Researcher: How does a nanobody grip a surface where oily and aromatic side chains sit among lysines and exposed backbone? That is the problem posed by this site on a PilZ domain-containing protein from Gammaproteobacteria.

The target is: MQNFVLKFNNDRELYMAYMPFLKHGGLFIKTEEQLELGDEISLEVLMPGEIEVAKLDTVVCWITPHGAQNGTEPGVGVAFVTDENHIRNQIESALGRMLNSKDPTYTM

The starting nanobody is: QLQLVESGGGLVQAGGSMRLSCAASRNFDIKVWGWHRQAPGKQRELVAKIYDGRTYYADSVKGRFTISRDNTKNTVYLQMNSLKVEDTAVYYCAAISSDGPPGYWGQGTQVTVSS

In silico complex, binder last:
Amino acid sequence: MQNFVLKFNNDRELYMAYMPFLKHGGLFIKTEEQLELGDEISLEVLMPGEIEVAKLDTVVCWITPHGAQNGTEPGVGVAFVTDENHIRNQIESALGRMLNSKDPTYTM
Amino acid sequence: QLQLVESGGGLVQAGGSMRLSCAASRNFDIKVWGWHRQAPGKQRELVAKIYDGRTYYADSVKGRFTISRDNTKNTVYLQMNSLKVEDTAVYYCAAISSDGPPGYWGQGTQVTVSS
């Protein structure tokens, strides 16, 4: 099981990474590490303005494809396995009105 | 495993229309469908998205492209009207389900708009 740390400096960075369409929510991880769909990831998340990390169990559910021409953000989307740690509520509270935005994110 | 197959691409004259289709291999609870495109020398960009009945369109295609889905066929469509040479690209569909198999990209279909 790989371990990743994500630090979000502001709500815009959080918006770009957040995957609201997943059952329990999820986040995009920028990485060039070779990961496969279904890989289990131990994720530590530092929300904007927070000191304490949230530790999350996640599963890779999305991989940014490699193209012949560079320019896509390399990385993976990970689904939260459970909602027991209330991370989804924390993210959505931080995003507030940004949740209504239709702007594209790192996944879609 | 989820597989996506795009179809409907090809050559079309500027001002013309084309409809792309993308079918999922199985009937999963797909929450979001997206159409992306990648022109030579450019980054892949999201062109249209449908999520929870709501749609997004890139500014470059608003009013000309329409995304729609048919859940009975596990298929998403992109109707492209008033095509411009600048719309020339490989078009990819993408889909993410809520709790089924992981999300996937299709292999891409070439759309070429001639002047």
């Amino acid at each position: 099981m790989q371990n990743f740390v994500l630090k979000f400096n502001n709500d815009r960075e959080l918006y770009m990474a957040y995957m609201p369409f997943l059952k329990h929510g999820g986040l995009f991880i920028k990485t060039e590490e070779q990961l496969e769909l279904g890989d289990e990831i131990s994720l530590e998340v530092l929300m904007p303005g927070e000191i304490e990390v949230a530790k999350l169990d996640t599963v890779v559910c999305w991989i940014t494809p490699h193209g012949a021409q560079n320019g896509t953000e390399p990385g993976v989307g990970v689904a939260f396995v459970t909602d027991e740690n209330h991370i989804r509520n924390q993210i959505e509270s931080a995003l507030g009105r940004m949740l209504n935005s239709k702007d594209p994110t790192y996944t879609m | 495993q989820l597989q996506l197959v795009e179809s409907g691409g090809g050559l079309v004259q500027a001002g013309g229309s084309m409809r792309l289709s993308c079918a999922a291999s199985r009937n999963f609870d797909i929450k979001v469908w997206g159409w992306h495109r990648q022109a030579p020398g450019k980054q892949r960009e999201l062109v249209a998205k449908i999520y929870d009945g709501r749609t997004y369109y890139a500014d470059s295609v608003k009013g000309r492209f329409t995304i729609s889905r048919d859940n009975t066929k596990n298929t998403v469509y992109l109707q492209m009207n008033s095509l411009k040479v600048e719309d020339t690209a490989v078009y990819y569909c993408a889909a993410i389900s809520s709790d089924g198999p992981p999300g996937y990209w299709g292999q891409g279909t070439q759309v070429t708009v001639s002047s």

Modeller: It has to cover nonpolar groups without leaving polar ones stranded. Every structure and binding outcome here comes from computation, not experiment. Numbering is sequential along each chain rather than by an antibody scheme, and each mutant is built on, and compared with, the best design so far.

Researcher: Explain how K49W, in the binder's CDR2, changes binding.

Modeller: It sharply erodes predicted binding. The lysine lies against target M108 and hydrogen bonds to its backbone, whereas the mutant has no reliably modelled complex. A rigid indole probably cannot stand in for that flexible chain and charged tip. K49 stays.

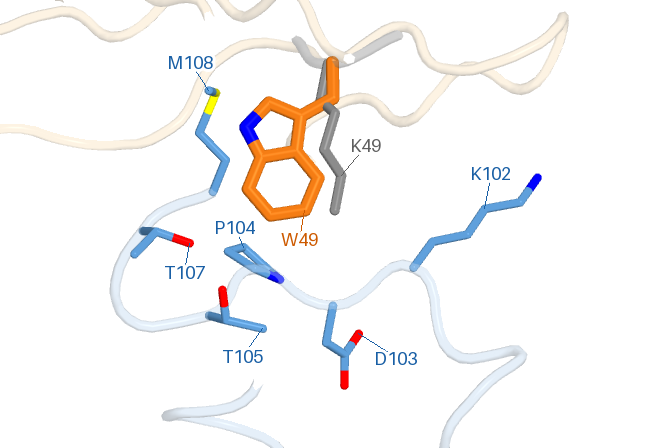
K49W overlaid on the earlier pose near target K102, D103, P104 and M108, with the old side chain gray, the new one orange and target residues blue. The close-ups each come from a single predicted structure, whose polar contacts are dashed; the discussion ignores those that don't recur across predictions.

Researcher: Should I prioritize P102N, in CDR3, when choosing binders to make?

Modeller: Yes, predicted binding rises. Proline contacts target L37 and C61; asparagine keeps C61 and trades L37 for L22. Releasing proline's ring may help the loop settle beside the target strand. The swap is carried forward.

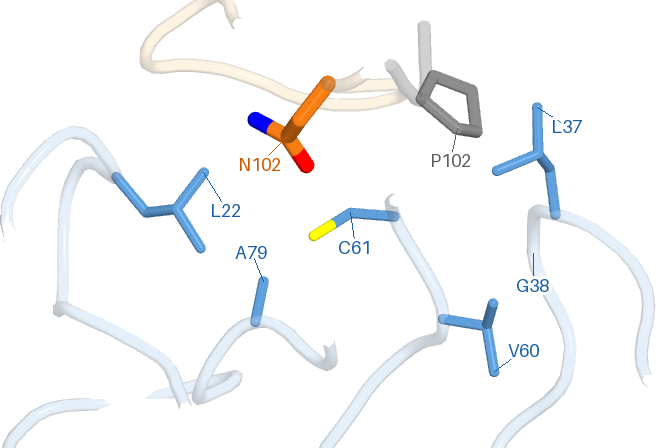
P102N with target L22, L37 and C61.

Researcher: With G34W, in CDR1, does the binder become less sticky?

Modeller: Yes, it is predicted to be far less sticky. Glycine only grazes target M108, and with tryptophan no dependable binding arrangement emerges. What looks like spare room is probably too cramped for a large ring, so G34 stays.

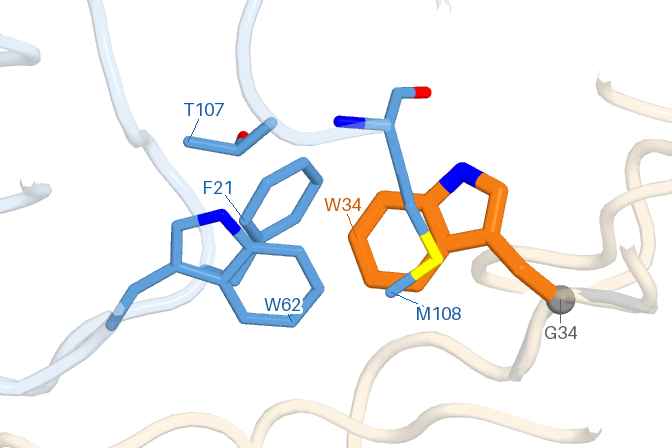
G34W overlaid on the earlier pose near target F21, W62 and M108.

Researcher: How does I96L, in CDR3, change binding?

Modeller: It erodes predicted binding. Isoleucine nestles against target F21, W62 and M108. Leucine touches these and adds M19, so lost partners cannot explain the result. Isoleucine's branching near the backbone may suit this hydrophobic patch better, and it is retained.

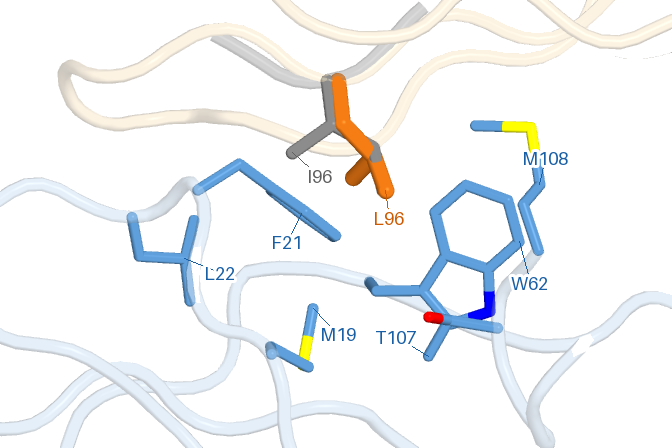
I96L with target M19, F21, W62 and M108.

Researcher: Does D99E, also in CDR3, deserve priority?

Modeller: Not particularly; expected binding is about the same. In the best design so far, aspartate only brushes target K23. The longer glutamate rests against it and forms a salt bridge, but the cost of shedding water and immobilizing flexible chains may cancel the benefit. D99 stays.

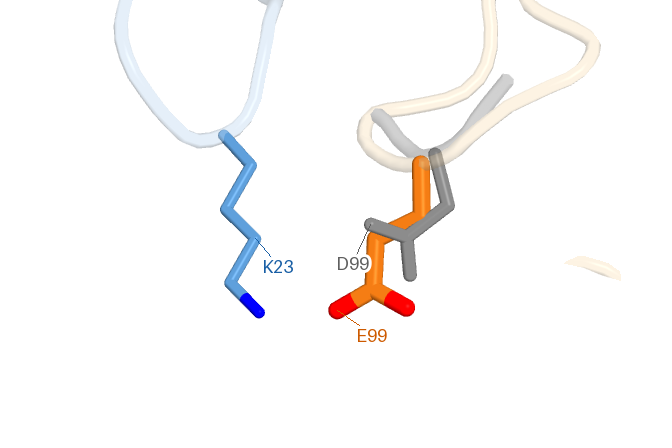
D99E with target K23.

Researcher: Is the binder less sticky with Y56F, in CDR2?

Modeller: No, about equally sticky in the prediction. Tyrosine leans on target P104, and phenylalanine keeps that contact while adding target K102. The hydroxyl appears dispensable, but removing it brings no clear advantage, so Y56 remains.

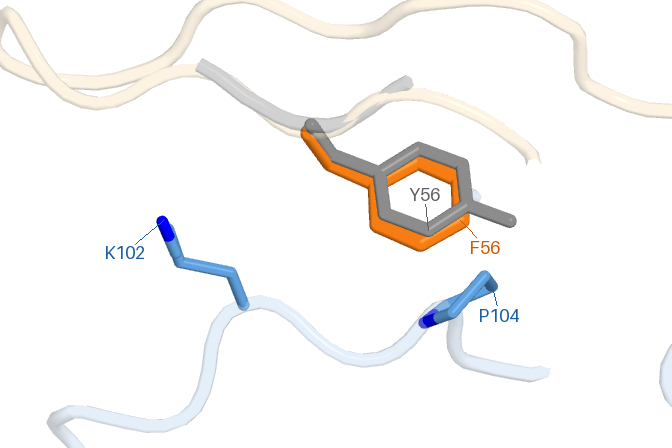
Y56F with target K102 and P104.

Researcher: Briefly, what does K31W do to binding?

Modeller: It greatly weakens predicted binding. This CDR1 lysine rests on target F21, presumably through its hydrocarbon stem. An aromatic partner for F21 sounds attractive, yet the mutant cannot be placed on the target with confidence. The contacts do not reveal why. K31 is kept.

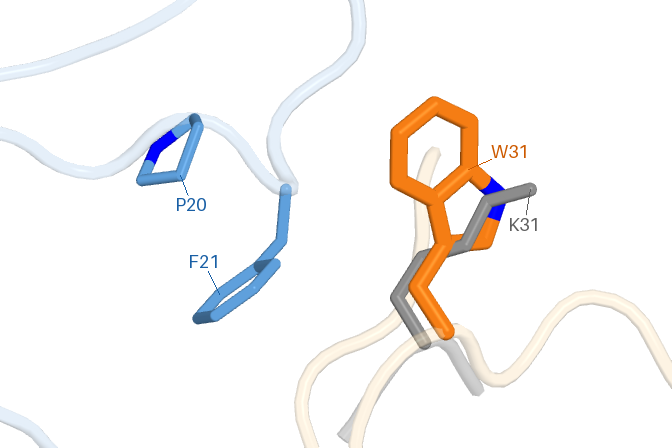
K31W with target P20 and F21.

Researcher: Should Y51R, in CDR2, go high on my list?

Modeller: No, move it down; predicted binding falls. Both side chains touch target F21, so the difference may lie in their chemistry. Arginine brings positive charge to a nonpolar contact, with target K102 nearby. Y51 stays.

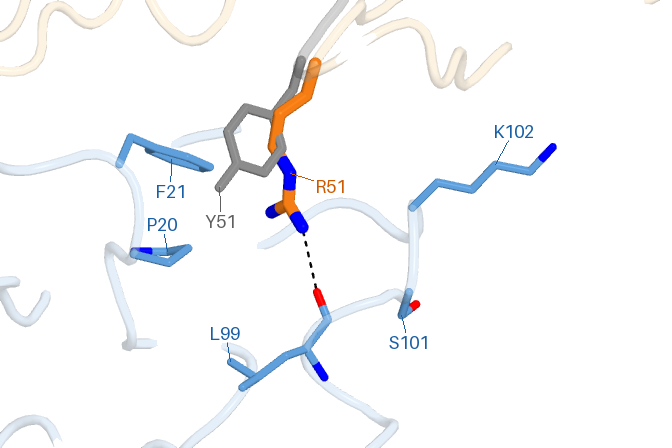
Y51R with target P20, F21 and K102.

Researcher: Does N102V make the binder less sticky?

Modeller: Yes, it is predicted to be less sticky. The CDR3 asparagine meets target L22 and C61, while valine loses L22 and only skims C61. Binder Y104 picks up target L37, but binder K49 loses a hydrogen bond to the backbone of target K102. Valine seems a poorer fit, and N102 remains.

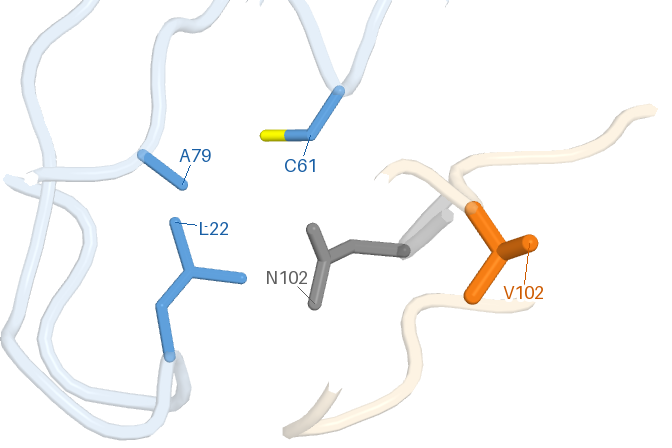
N102V with target L22, C61 and A79.

Researcher: What is the effect of Y51L on binding?

Modeller: It leaves predicted binding about as is. Leucine takes over tyrosine's contact with target F21, although binder I96 loses its own. Taken with the arginine mutant, this suggests that the position needs uncharged, hydrophobic surface more than a ring. The swap is not adopted.

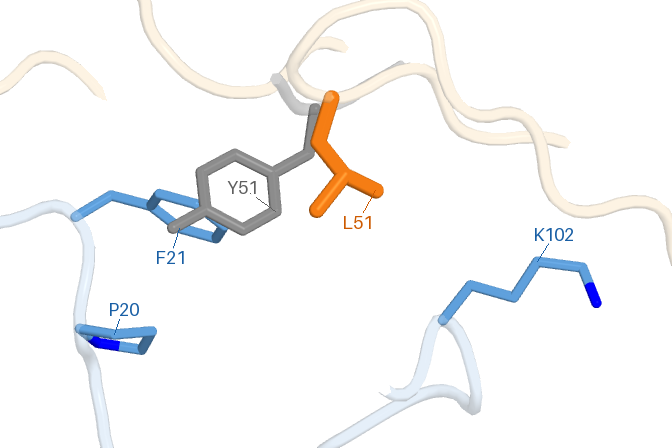
Y51L with target P20, F21 and K102.

Researcher: Would you prioritize V32L, in CDR1?

Modeller: There is no particular reason to; computed binding hardly changes. Leucine, like valine, sits against target F21 and M108. Binder Y56 gains contact with target K102, while binder K49 loses its hydrogen bond to that residue's backbone, perhaps an even trade. Leucine is not carried forward.

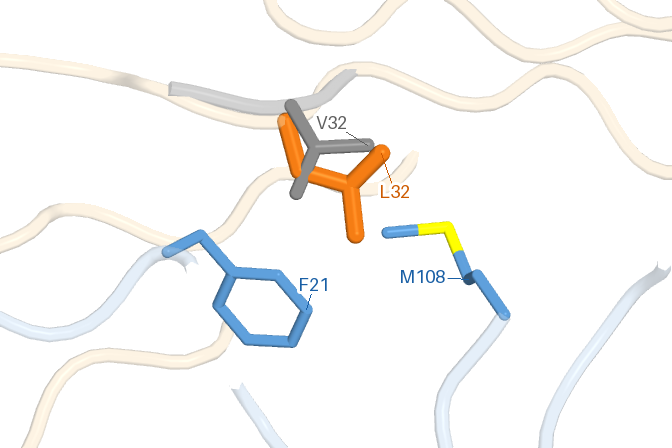
V32L with target F21 and M108.

Researcher: And with V32I, does the binder become less sticky?

Modeller: No, it is predicted to become stickier. Isoleucine also keeps target F21 and M108, and binder Y56 again gains target K102. This time binder K49 keeps its hydrogen bonds and adds one to the backbone of target D103. Adding a carbon while preserving valine's branch near the backbone may fill space without unsettling the neighbors. V32I joins P102N in the best design so far.

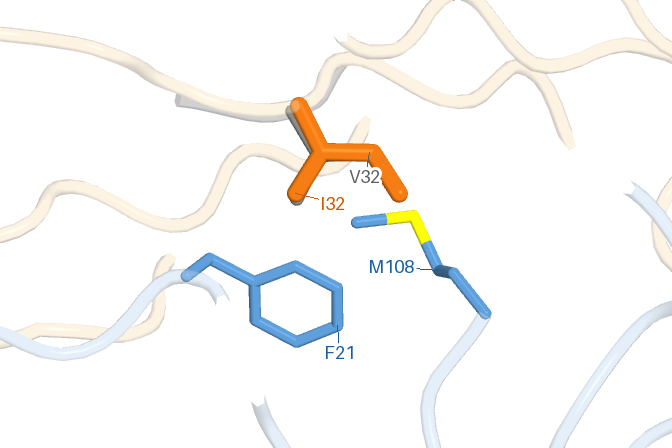
V32I with target F21 and M108.

Researcher: How does K49D change binding?

Modeller: It severely erodes predicted binding. Lysine now hydrogen bonds to the backbone of target K102, D103 and M108, and with aspartate there is no trustworthy bound structure. Backbone oxygens welcome a positive donor, whereas aspartate is short, negative and unable to donate, which likely explains the loss. K49 stays.

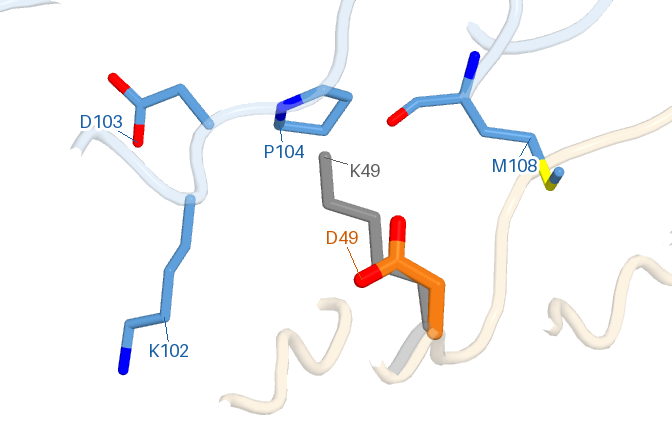
K49D overlaid on the earlier pose near target K102, D103 and M108.

Researcher: Is R54S, in CDR2, one to prioritize?

Modeller: Not especially; predicted binding is essentially unchanged. Arginine lies along target N100 and K102 and hydrogen bonds to the N100 backbone. Serine merely brushes K102, so those arginine contacts seem to bring little net benefit. Serine is not taken forward.

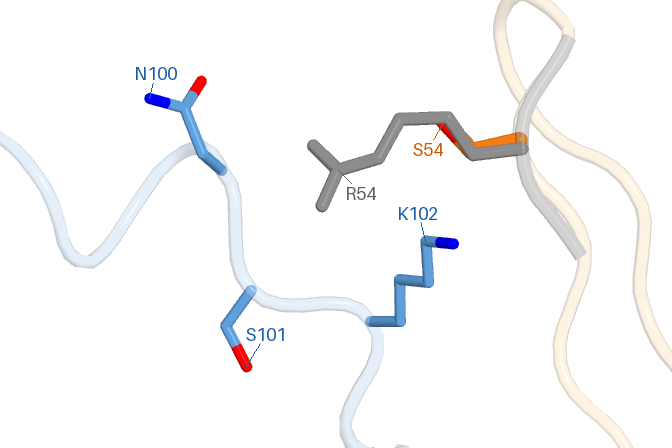
R54S with target N100, S101 and K102.

Researcher: Does the binder lose stickiness with K49V?

Modeller: Yes, a great deal in the prediction. Valine touches target W62 and M108 but cannot make lysine's hydrogen bonds, and the nanobody shifts. Binder I32 moves from target M108 to W62, and binder Y51 and W105 gain target M108 and L37, respectively. Meanwhile, binder L46 leaves target P104, and binder R44 loses a backbone hydrogen bond with target G67. Lysine appears to anchor the pose in a way that new greasy contacts cannot, so it stays.

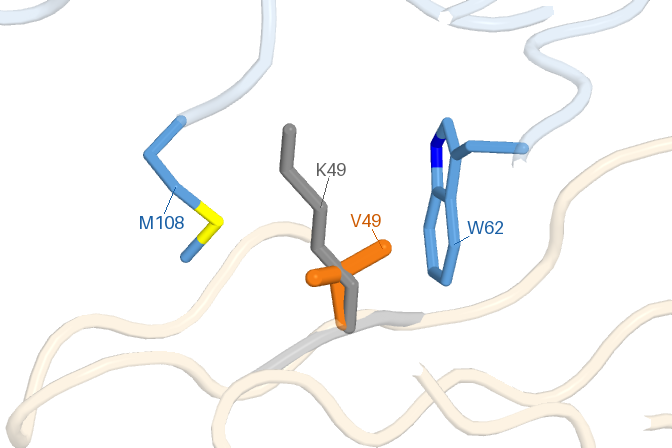
K49V near target W62 and M108, with the old binder overlaid on the new pose.

Researcher: How does R54N affect binding?

Modeller: It leaves expected binding much as it is. Like serine, asparagine gives up arginine's hold on target N100 and only grazes target K102, again suggesting that these contacts are expendable. The best design so far is unchanged.

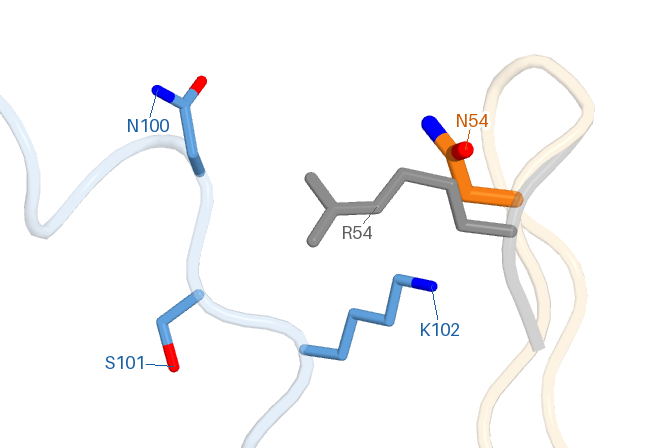
R54N with target N100, S101 and K102.

Researcher: Should I prioritize G103F, in CDR3?

Modeller: No, predicted binding falls steeply. Glycine pairs backbone to backbone with C61 on a target strand, and the mutant finds no convincing placement. A phenyl ring may block that close approach, or the loop may need a bend that glycine adopts more easily. G103 is kept.

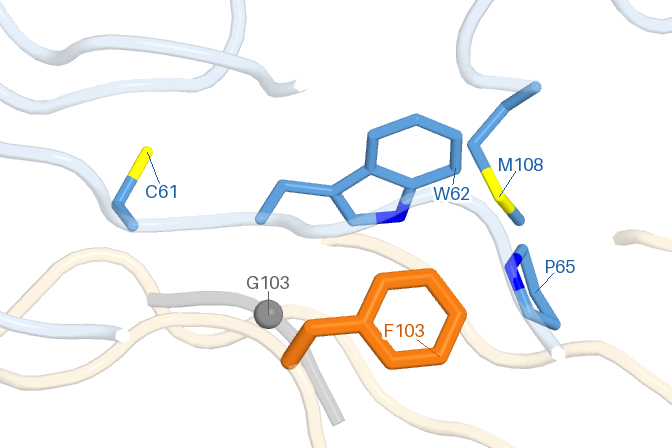
G103F with target C61, W62, P65 and M108.

Researcher: Is the N102L mutant less sticky?

Modeller: Yes, less sticky as modelled. Like valine, leucine loses asparagine's contact with target L22 and scarcely reaches target C61. Although these neighbors are nonpolar, shape or backbone preference seems to matter more here than oiliness. N102 stays.

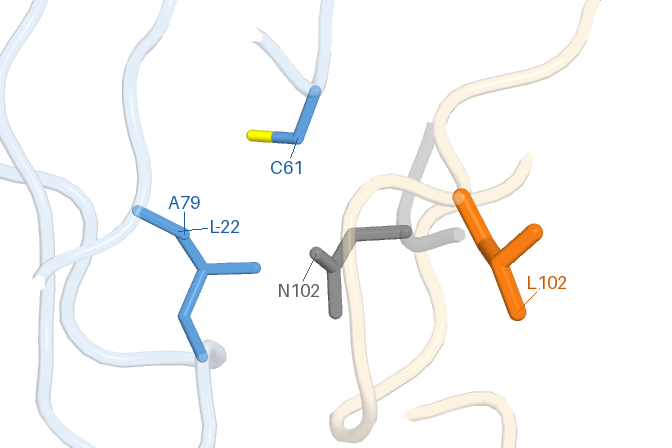
N102L with target L22, C61 and A79.

Researcher: Explain briefly how R54G changes binding.

Modeller: It boosts predicted binding. Glycine drops arginine's contacts with target N100 and hardly meets target K102, but so do serine and asparagine, so the local contacts do not explain the gain. Elsewhere, binder Q43 gains target T72, and binder W105 hydrogen bonds to the backbone of target I63. Binder R44 loses its backbone bond with target G67, while binder Y51 and I96 lose target P20 and F21, respectively. Glycine's backbone freedom may let the interface resettle. The swap is kept.

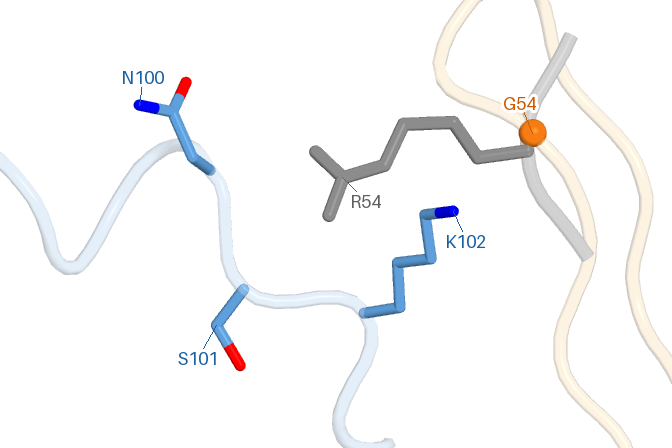
R54G with target N100, S101 and K102.

Researcher: Which design comes out best overall?

Modeller: The one combining V32I, R54G and P102N. It is predicted to bind far better than the start, and its interface is modelled with confidence.

Its sequence is: QLQLVESGGGLVQAGGSMRLSCAASRNFDIKIWGWHRQAPGKQRELVAKIYDGGTYYADSVKGRFTISRDNTKNTVYLQMNSLKVEDTAVYYCAAISSDGPNGYWGQGTQVTVSS

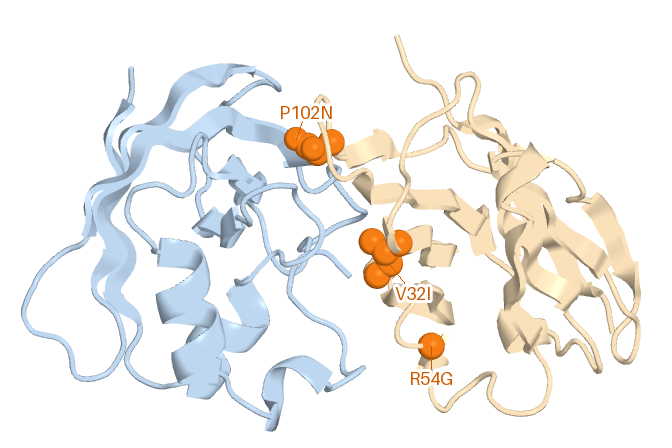
The whole final complex, with the target pale blue, the binder pale orange and the changes V32I, R54G and P102N as orange spheres.

Researcher: So what does this target want from a binder?

Modeller: The predictions favor closely fitted nonpolar cover for target F21, W62 and M108. Binder I32 and I96 help supply it, with isoleucine preferred over leucine at both positions. Around them, binder K31 and Y51 meet target F21, and binder L46 and Y56 cover target P104. Leucine is tolerated at binder position 51, and phenylalanine at 56.

They also favor partners for the target's exposed backbone. Binder K49 offers a long, positive donor to the end of the target chain, while binder S98, G103 and W105 hydrogen bond to target K23, C61 and I63, respectively. Of the residues tried, asparagine does best at binder position 102 and glycine at 54.

On the binder, they argue against replacing K49, putting large aromatic rings at 31, 34 or 103, placing arginine at 51, or using branched hydrophobic side chains at 102. An extra contact or salt bridge alone is no assurance of better predicted binding.